# Tuning a nanobody against a bacterial PD(D/E)XK endonuclease domain

The target was a bacterial protein containing a PD(D/E)XK endonuclease domain, and the sequence used may cover only one domain of it.

Target sequence: MHSLNKGKMGELAVQKSLIEQGYNIYAPVVDSDQVDLVVELTSGTMKRVQIKTVTELKRGTSIEVSLTKYKNTNRIDVVAVYFLPKNIIAYYPYDNSHALSLAITTGKNNQTKNRKWFYSYDRFPEFS

The binder was a 119-residue nanobody, numbered here sequentially along its chain.

Starting nanobody: EVQLVESGGGLVQPGGSLRLSCAASGRTSSLAFIGWFRQAPGQEREFVALILLYTGITDYSDSAKGRFTISRDNAKNTVYLQMNSLKPEDTGVYFCAAQRLGSTGDFYWGQGTQVTVSS

Predicted structure:
């Protein structure tokens, strides 16, 4: 599968999920490499979303994305991670980190505390 | 807070079935999932199954696939684990677990219910 097709699959999956959650969403007319989508909250506040499509687990246990190019840019609010093999999405409130690791399997012997678990981010975050 | 109470454990012969229940109470509206872990003596807890509370998507460990089914009764905030074709390797304490949306803290855990598969 071409990388272009995988990215488009992620964009479509995230758009569908956000519409199902009841959000108005907006796409950029110009592709800026930073913002793939904008979500309008019920308050009217706009949140900028970067979409990452992941096709393989690291070491069989986690979904890993690099966020280095977004660090210190103040250009995104949420990272939506589409994991293609299971057709699932995590919505992570961006915290200016250079990377994100989301555990997806605990297998035998996996710890559950002090970890970002993929399934704990299954809908768009609430903002105050 | 969230409280989780398991029930339905017991002694069963190989090939038998049990249905575990997990009743969730307290502030349950922000939970992302409820699931089941199990622990055999001298071993760490291992994942068995979970259900995402918003979408209803389920996930299973390899040992549970095809034999166990997780389901939810939204009216009662109760999650069930139907366990069929039980094997002695399934013996252990089964814990209900839950986590809040976006949390990196420890899971909420029930006290556990014993499942023993033995002739």
């Amino acid at each position: 599968m071409h990388s272009l097709n995988k990215g488009k699959m992620g964009e479509l999956a995230v758009q569908k999920s956000l519409i199902e959650q009841g959000y108005n969403i907006y796409a950029p007319v110009v592709d800026s490499d930073q913002v793939d989508l904008v979500v309008e909250l019920t308050s009217g506040t706009m949140k900028r979303v970067q979409i990452k499509t992941v096709t393989e687990l690291k070491r069989g246990t986690s979904i890993e994305v690099s966020l280095t190019k977004y660090k210190n840019t103040n250009r995104i609010d949420v990272v939506a991670v589409y994991f293609l093999p299971k057709n699932i999405i995590a919505y992570y409130p961006y915290d200016n980190s250079h990377a994100l690791s989301l555990a997806i399997t605990t297998g035998k012997n996996n710890q559950t505390k002090n970890r970002k678990w993929f399934y704990s981010y299954d809908r768009f975050p609430e903002f105050s | 807070e969230v409280q989780l109470v398991e029930s339905g454990g017991g002694l069963v012969q190989p090939g038998g079935s049990l249905r575990l229940s997990c009743a969730a109470s307290g502030r349950t509206s922000s939970l992302a999932f409820i699931g089941w872990f199990r622990q055999a003596p001298g071993q760490e807890r291992e994942f068995v199954a979970l259900i995402l509370l918003y979408t209803g998507i389920t996930d299973y460990s390899d040992s549970a696939k095809g034999r166990f089914t997780i389901s939810r009764d939204n009216a009662k905030n109760t999650v069930y684990l139907q366990m069929n074709s039980l094997k002695p390797e399934d013996t252990g304490v089964y814990f209900c677990a839950a986590q809040r949306l976006g949390s990196t803290g420890d899971f909420y855990w029930g006290q556990g219910t014993q499942v023993t598969v033995s002739s």

The site consisted mostly of loops near the target's C-terminus, around a short helical stretch containing Y119 and S120. It offered aromatic surfaces at W117, Y119 and Y121, charges at K86, D122 and R123, and a hydrophobic side chain at I88. All three binder CDRs and part of the framework reached it.

Every structure and binding outcome here was computed, with nothing measured in a lab. Each round modified the working design, meaning the best so far, and was judged against it.

## Round 1: Q99N

Q99N was scored as inconsequential for predicted binding. In CDR3, glutamine had only grazed target S120, while the shorter asparagine hydrogen-bonded to it. The new bond may merely have repaid the cost of taking polar groups out of water. The working design stayed as it was.

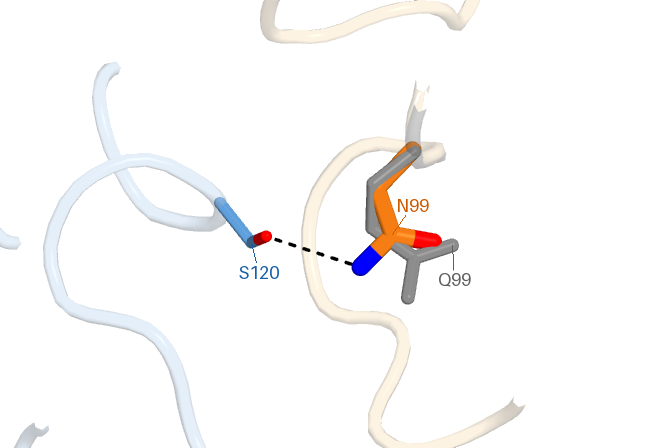
Q99N beside target S120, with the old side chain in gray, the new one in orange and the target in blue. These views use one predicted model apiece and draw its polar contacts as dashes; a bond that most other predictions lack is treated as absent in the text.

## Round 2: T55S and G102A

Bearing T55S and G102A, the binder was predicted to hold the target with about the same strength. Position 55 in CDR2 went from no consistent contact to brushing target D122. In CDR3, A102 preserved glycine's backbone hydrogen bond with target S120 and added contact with Y121. Neither substitution was kept.

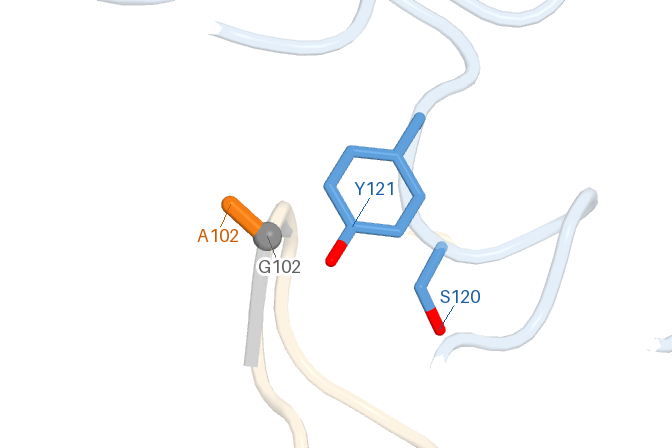
G102A with target S120 and Y121.

## Round 3: F33I and F107K

Benchmarked against the working design, the F33I and F107K variant ranked far lower for predicted binding. F33 in CDR1 had rested against target Y119, and F107 in CDR3 against T112 and W117. The variant could not be placed reliably, so its contacts were unknown. Losing both rings plausibly removed too much hydrophobic support, though the blame could not be divided. Both were discarded.

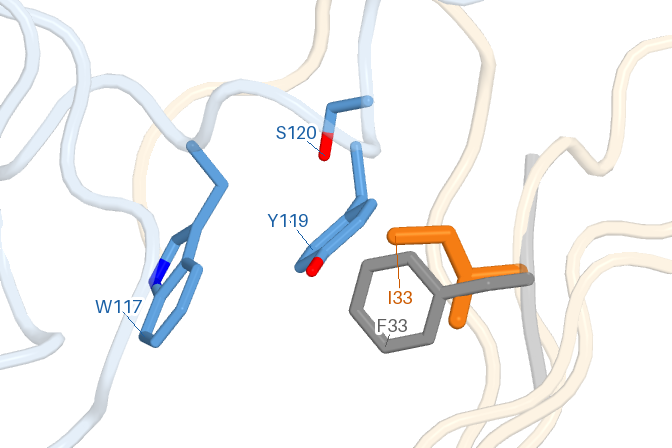
F33I with target W117, Y119 and S120.

## Round 4: S29T and R100F

The S29T and R100F variant was expected to bind about as tightly as the working design. Position 29 in CDR1 lost a faint contact with target R123, and position 100 in CDR3 only skimmed S120 with either side chain. Both seemed too peripheral to matter much, and neither was retained.

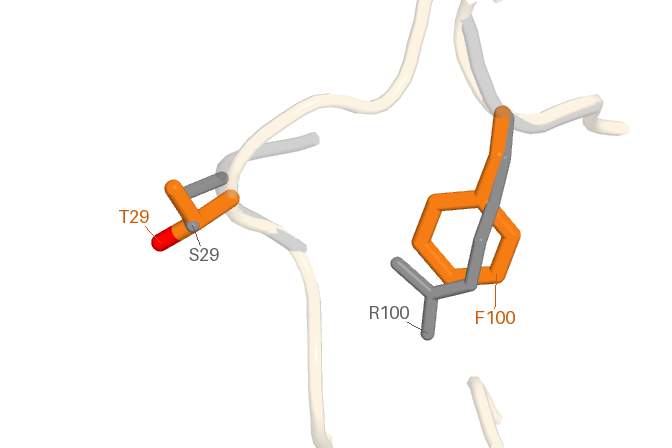
R100F and S29T, with no target residue near enough to be drawn.

## Round 5: F107L

For F107L, the computed outcome was flat. Leucine stayed against target W117 but no longer reached T112. Elsewhere, binder F47 gained contact with target T105, while binder T104 lost its backbone hydrogen bond with target N114. A sizeable aliphatic side chain apparently could stand in for this ring, but without a gain, F107 remained.

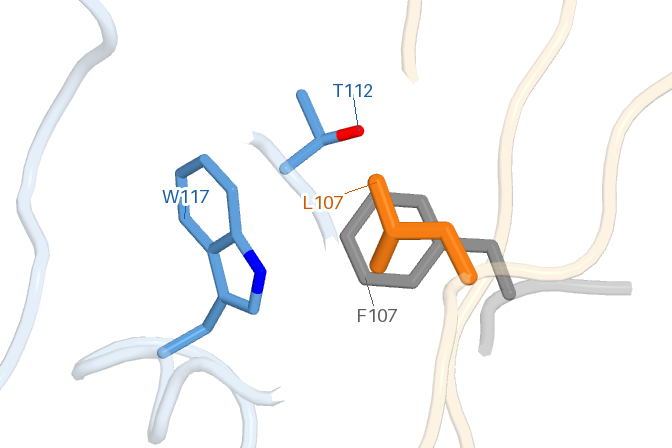
F107L with target T112 and W117.

## Round 6: L31I and F33Y

With L31I and F33Y in CDR1, predicted binding was worse. Position 31 kept its backbone hydrogen bond to target R123, and tyrosine still lay against Y119. Binder Q99 even gained contacts with target W117 and S120. These contacts did not explain the decline, which could have come from either substitution. The pair was dropped.

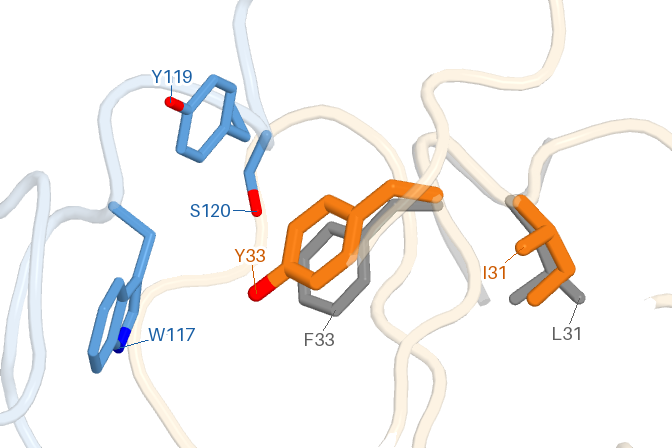
F33Y and L31I with target W117, Y119 and S120.

## Round 7: L50F

L50F was scored as detrimental to predicted binding. Both side chains at this CDR2 position touched target Y119, so the larger one found no new partner. The rigid ring may have fitted less comfortably, although the contacts alone did not show why. Leucine stayed.

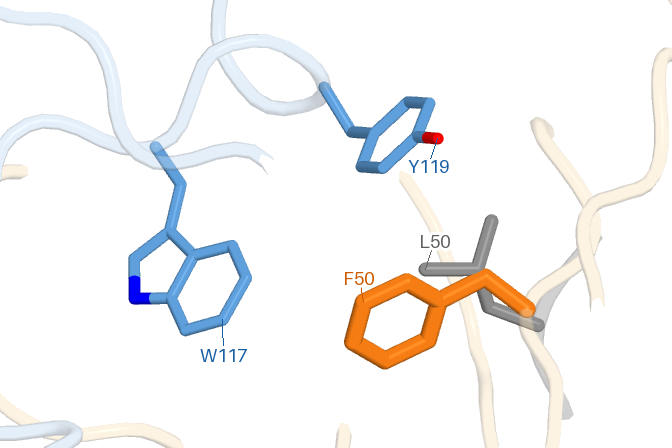
L50F with target W117 and Y119.

## Round 8: L52R

Bearing L52R, the binder was predicted to bind far less strongly. Leucine in CDR2 had sat against target Y119 and D122. Arginine kept those contacts, formed a salt bridge with D122 and hydrogen-bonded to the backbone of target I89. However, binder L31 lost its backbone hydrogen bond to target R123. Accommodating a long, charged side chain probably cost more than the new bonds returned, and it was rejected.

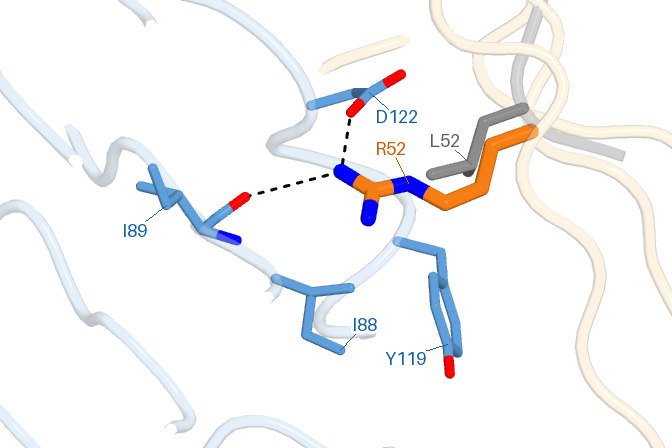
L52R with target I88, I89, Y119 and D122.

## Round 9: I57L and T104N

Compared with the working design, the I57L and T104N variant ranked higher for predicted binding. L57 in CDR2 touched target I88, just as isoleucine had. In CDR3, N104 kept contact with target K116 but gave up R115 and the backbone hydrogen bond with N114. Framework F47 gained a backbone hydrogen bond to target T106, perhaps reflecting better seating, though neither substitution could be credited alone. Both entered the working design.

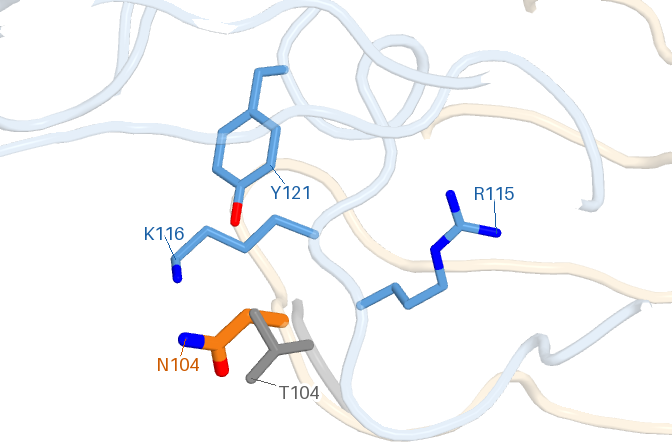
T104N with target R115, K116 and Y121.

## Round 10: L52F and L101N

The L52F and L101N variant was expected to bind far less tightly. F52 still met target Y119 and D122. In CDR3, N101 traded leucine's contact with target Y121 for a hydrogen bond to D122, while staying against R123. Binder F37, F47 and L57 lost interactions with target T112, T106 and I88, respectively. Bulk at position 52 was a plausible cause, given the arginine result, but was not isolated. Neither substitution was kept.

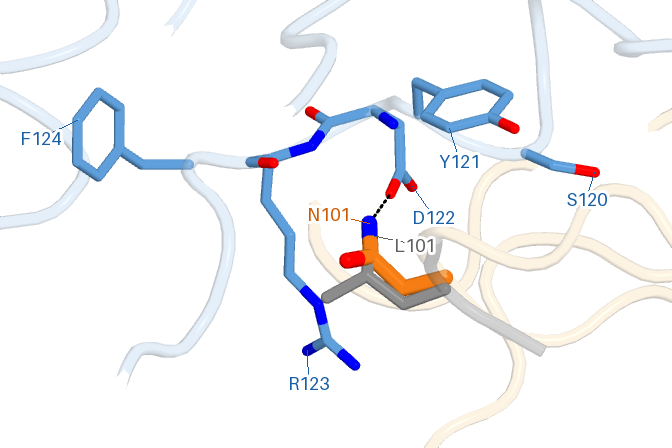
L101N with target S120, Y121, D122, R123 and F124.

## Round 11: L101S

For L101S, the computed effect on binding was positive. Serine also gave up target Y121, stayed near R123 and hydrogen-bonded to D122. Binder A32 gained contact with target D122, while binder F37 lost T112. A small hydroxyl-bearing residue seemed to suit this charged patch better than leucine. Asparagine had made the same bond, so its different shape or the accompanying F52 may have spoiled that variant. S101 joined the working design.

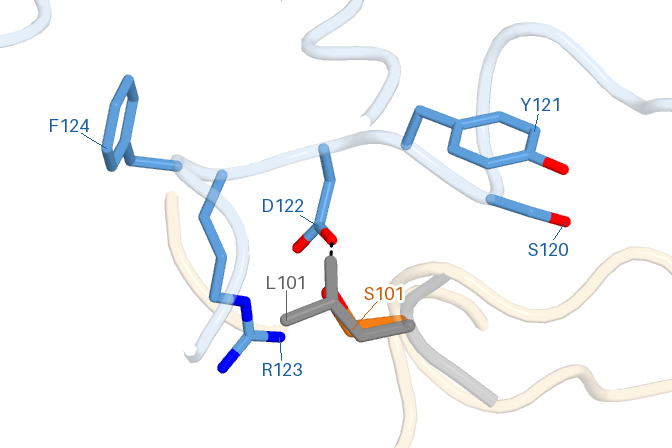
L101S with target S120, Y121, D122, R123 and F124.

## Round 12: F107S

With F107S in place, the modelled binding was worse. Serine made no lasting contact where phenylalanine had covered target T112 and W117. Binder F37 also lost target T106, and binder D106 lost K113, although binder Q99 picked up W117 and S120. Since leucine had been tolerated, position 107 appeared to need hydrophobic bulk more than aromaticity. Phenylalanine stayed.

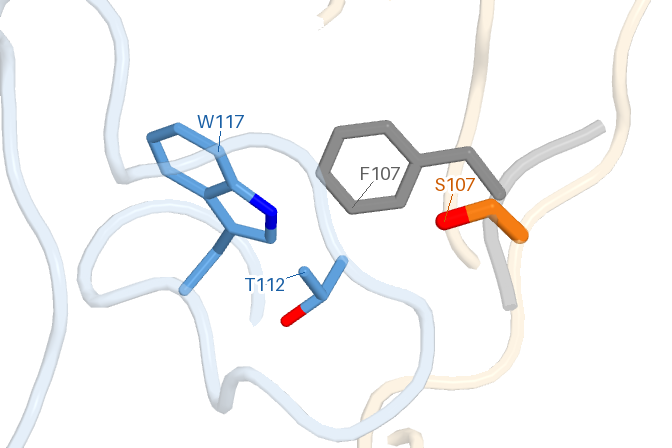
F107S with target T112 and W117.

## Round 13: L52A and L57I

L52A with L57I was scored as beneficial for predicted binding. Alanine only brushed target Y119, against which leucine had rested. L57 had by now slipped away from target I88, and the return to isoleucine restored that contact. Binder F37 and F47 gained side-chain contact with target T112 and T106, respectively. Less crowding at position 52 would fit the arginine and phenylalanine results, but the gain belonged to the pair. Both were carried forward.

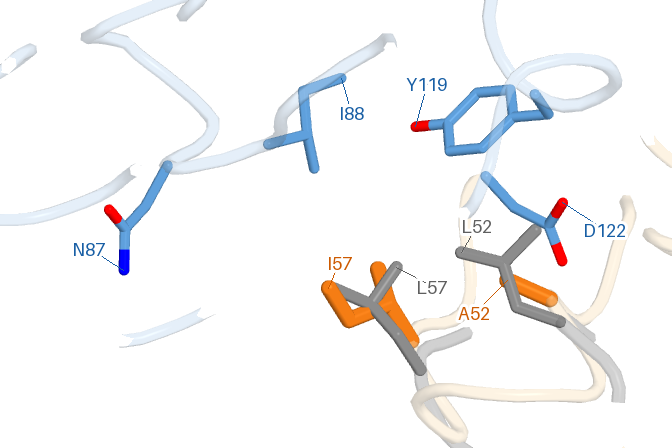
L57I and L52A with target N87, I88, Y119 and D122.

## Round 14: G102M and S103D

Bearing G102M and S103D in CDR3, the binder showed about the same predicted strength. Methionine kept the backbone hydrogen bond with target S120 and spread across P93, Y121, R123 and P125. Like serine, D103 only skimmed target S120 and Y121. As in the G102A variant, extra contact brought no net benefit, and the pair was left out.

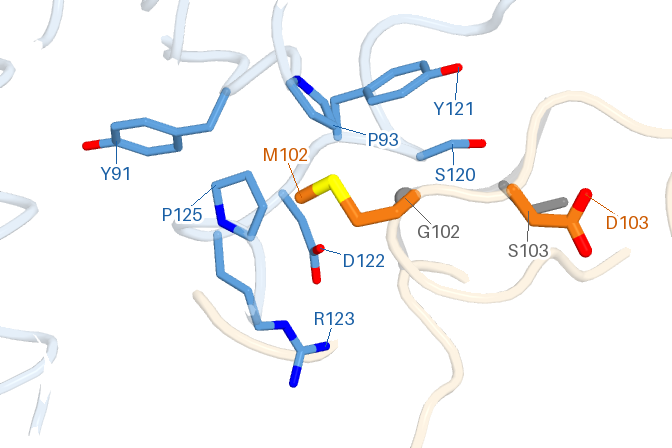
G102M and S103D with target Y91, P93, S120, Y121, D122, R123 and P125.

## Round 15: F33V

Against the working design, F33V ranked far lower for predicted binding. Phenylalanine had pressed against target Y119 and S120, whereas valine only grazed W117 and S120. Binder F37 lost target T106 and W117, and binder F47 lost T105. This lone substitution suggested that the ring at position 33 helped seat the framework too. F33 was retained.

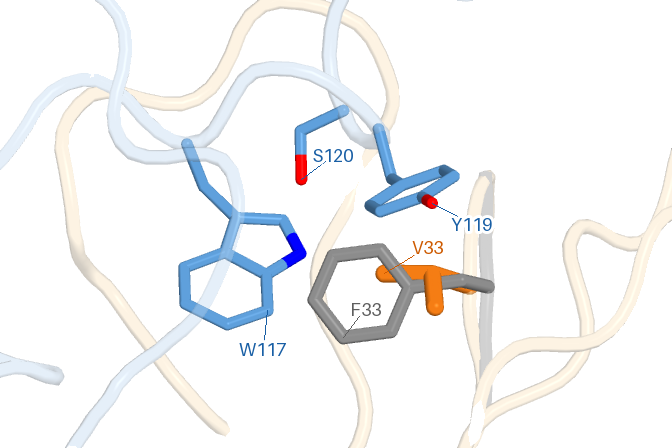
F33V with target W117, Y119 and S120.

## Round 16: F33T and S103L

The F33T and S103L variant was expected to bind far less tightly. Threonine replaced the ring's stacking against target Y119 with hydrogen bonds to S120 and the Y119 backbone, and it touched W117. L103 reached target Y92, P93 and D95. The whole binder shifted, and its L31 and F47 lost their backbone hydrogen bonds to target R123 and T106. Losing the ring was a likely cause, given F33V, though L103 may have contributed. Both were discarded.

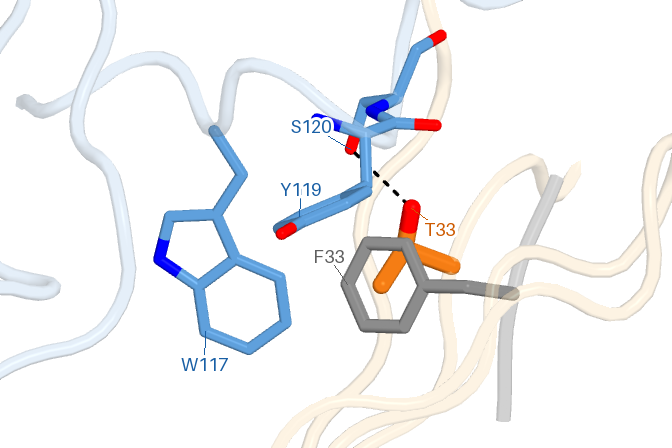
F33T with target W117, Y119 and S120.

## Round 17: D59Y

For D59Y, the computed outcome was strongly negative. Aspartate in CDR2 had formed a salt bridge with target K86 and a hydrogen bond to Y119. Tyrosine touched target I88 and Y119 but made neither bond, and binder I57 lost its contact with I88. The compact carboxylate seemed to supply a pairing that a bulky, neutral ring could not replace. D59 stayed.

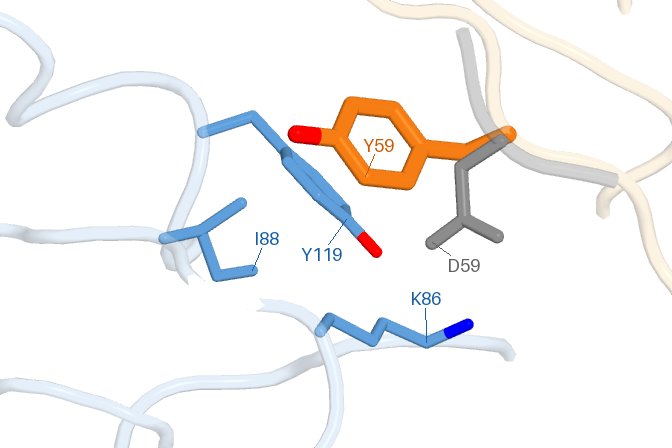
D59Y with target K86, I88 and Y119.

## The final design

The best design was the one from round 13. It differed from the start by L52A, L101S and T104N, with position 57 back at isoleucine. Its predicted binding was far better than the starting nanobody's, and its interface was modelled with confidence.

Final nanobody: EVQLVESGGGLVQPGGSLRLSCAASGRTSSLAFIGWFRQAPGQEREFVALIALYTGITDYSDSAKGRFTISRDNAKNTVYLQMNSLKPEDTGVYFCAAQRSGSNGDFYWGQGTQVTVSS

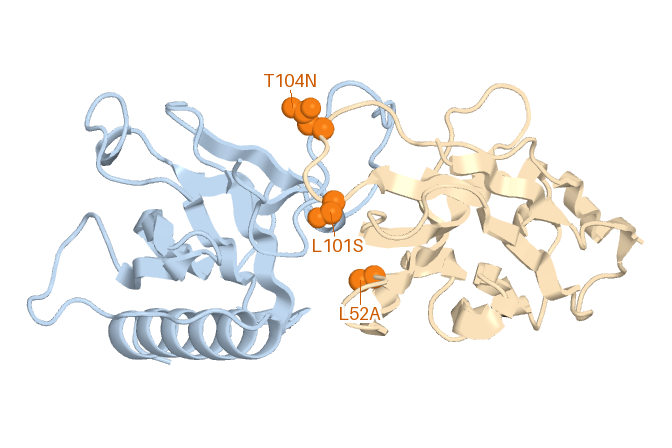
The final complex, with the target in pale blue, the binder in pale orange and the side chains that differ from the start as orange spheres.

## What this target wants

The predictions favored a hydrophobic core around target Y119 and W117. On the binder, that meant phenylalanine at 33, leucine at 50 and a large hydrophobic residue at 107. Framework F37 and F47 covered the target loop from T105 to T112, though neither was varied.

Around that core, they favored aspartate at binder position 59, facing target K86 and Y119, and serine at 101, facing D122. Backbone hydrogen bonds from binder positions 31 and 102 reached target R123 and S120. Alanine at 52 and asparagine at 104 were favored too, but each was only introduced as part of a pair.

The predictions argued against shrinking F33 or putting serine at 107, and against bulkier residues at 50, 52 or 59. Added contacts at 99 and 102 brought no clear gain, and new hydrogen bonds did not rescue variants that lost established contacts elsewhere.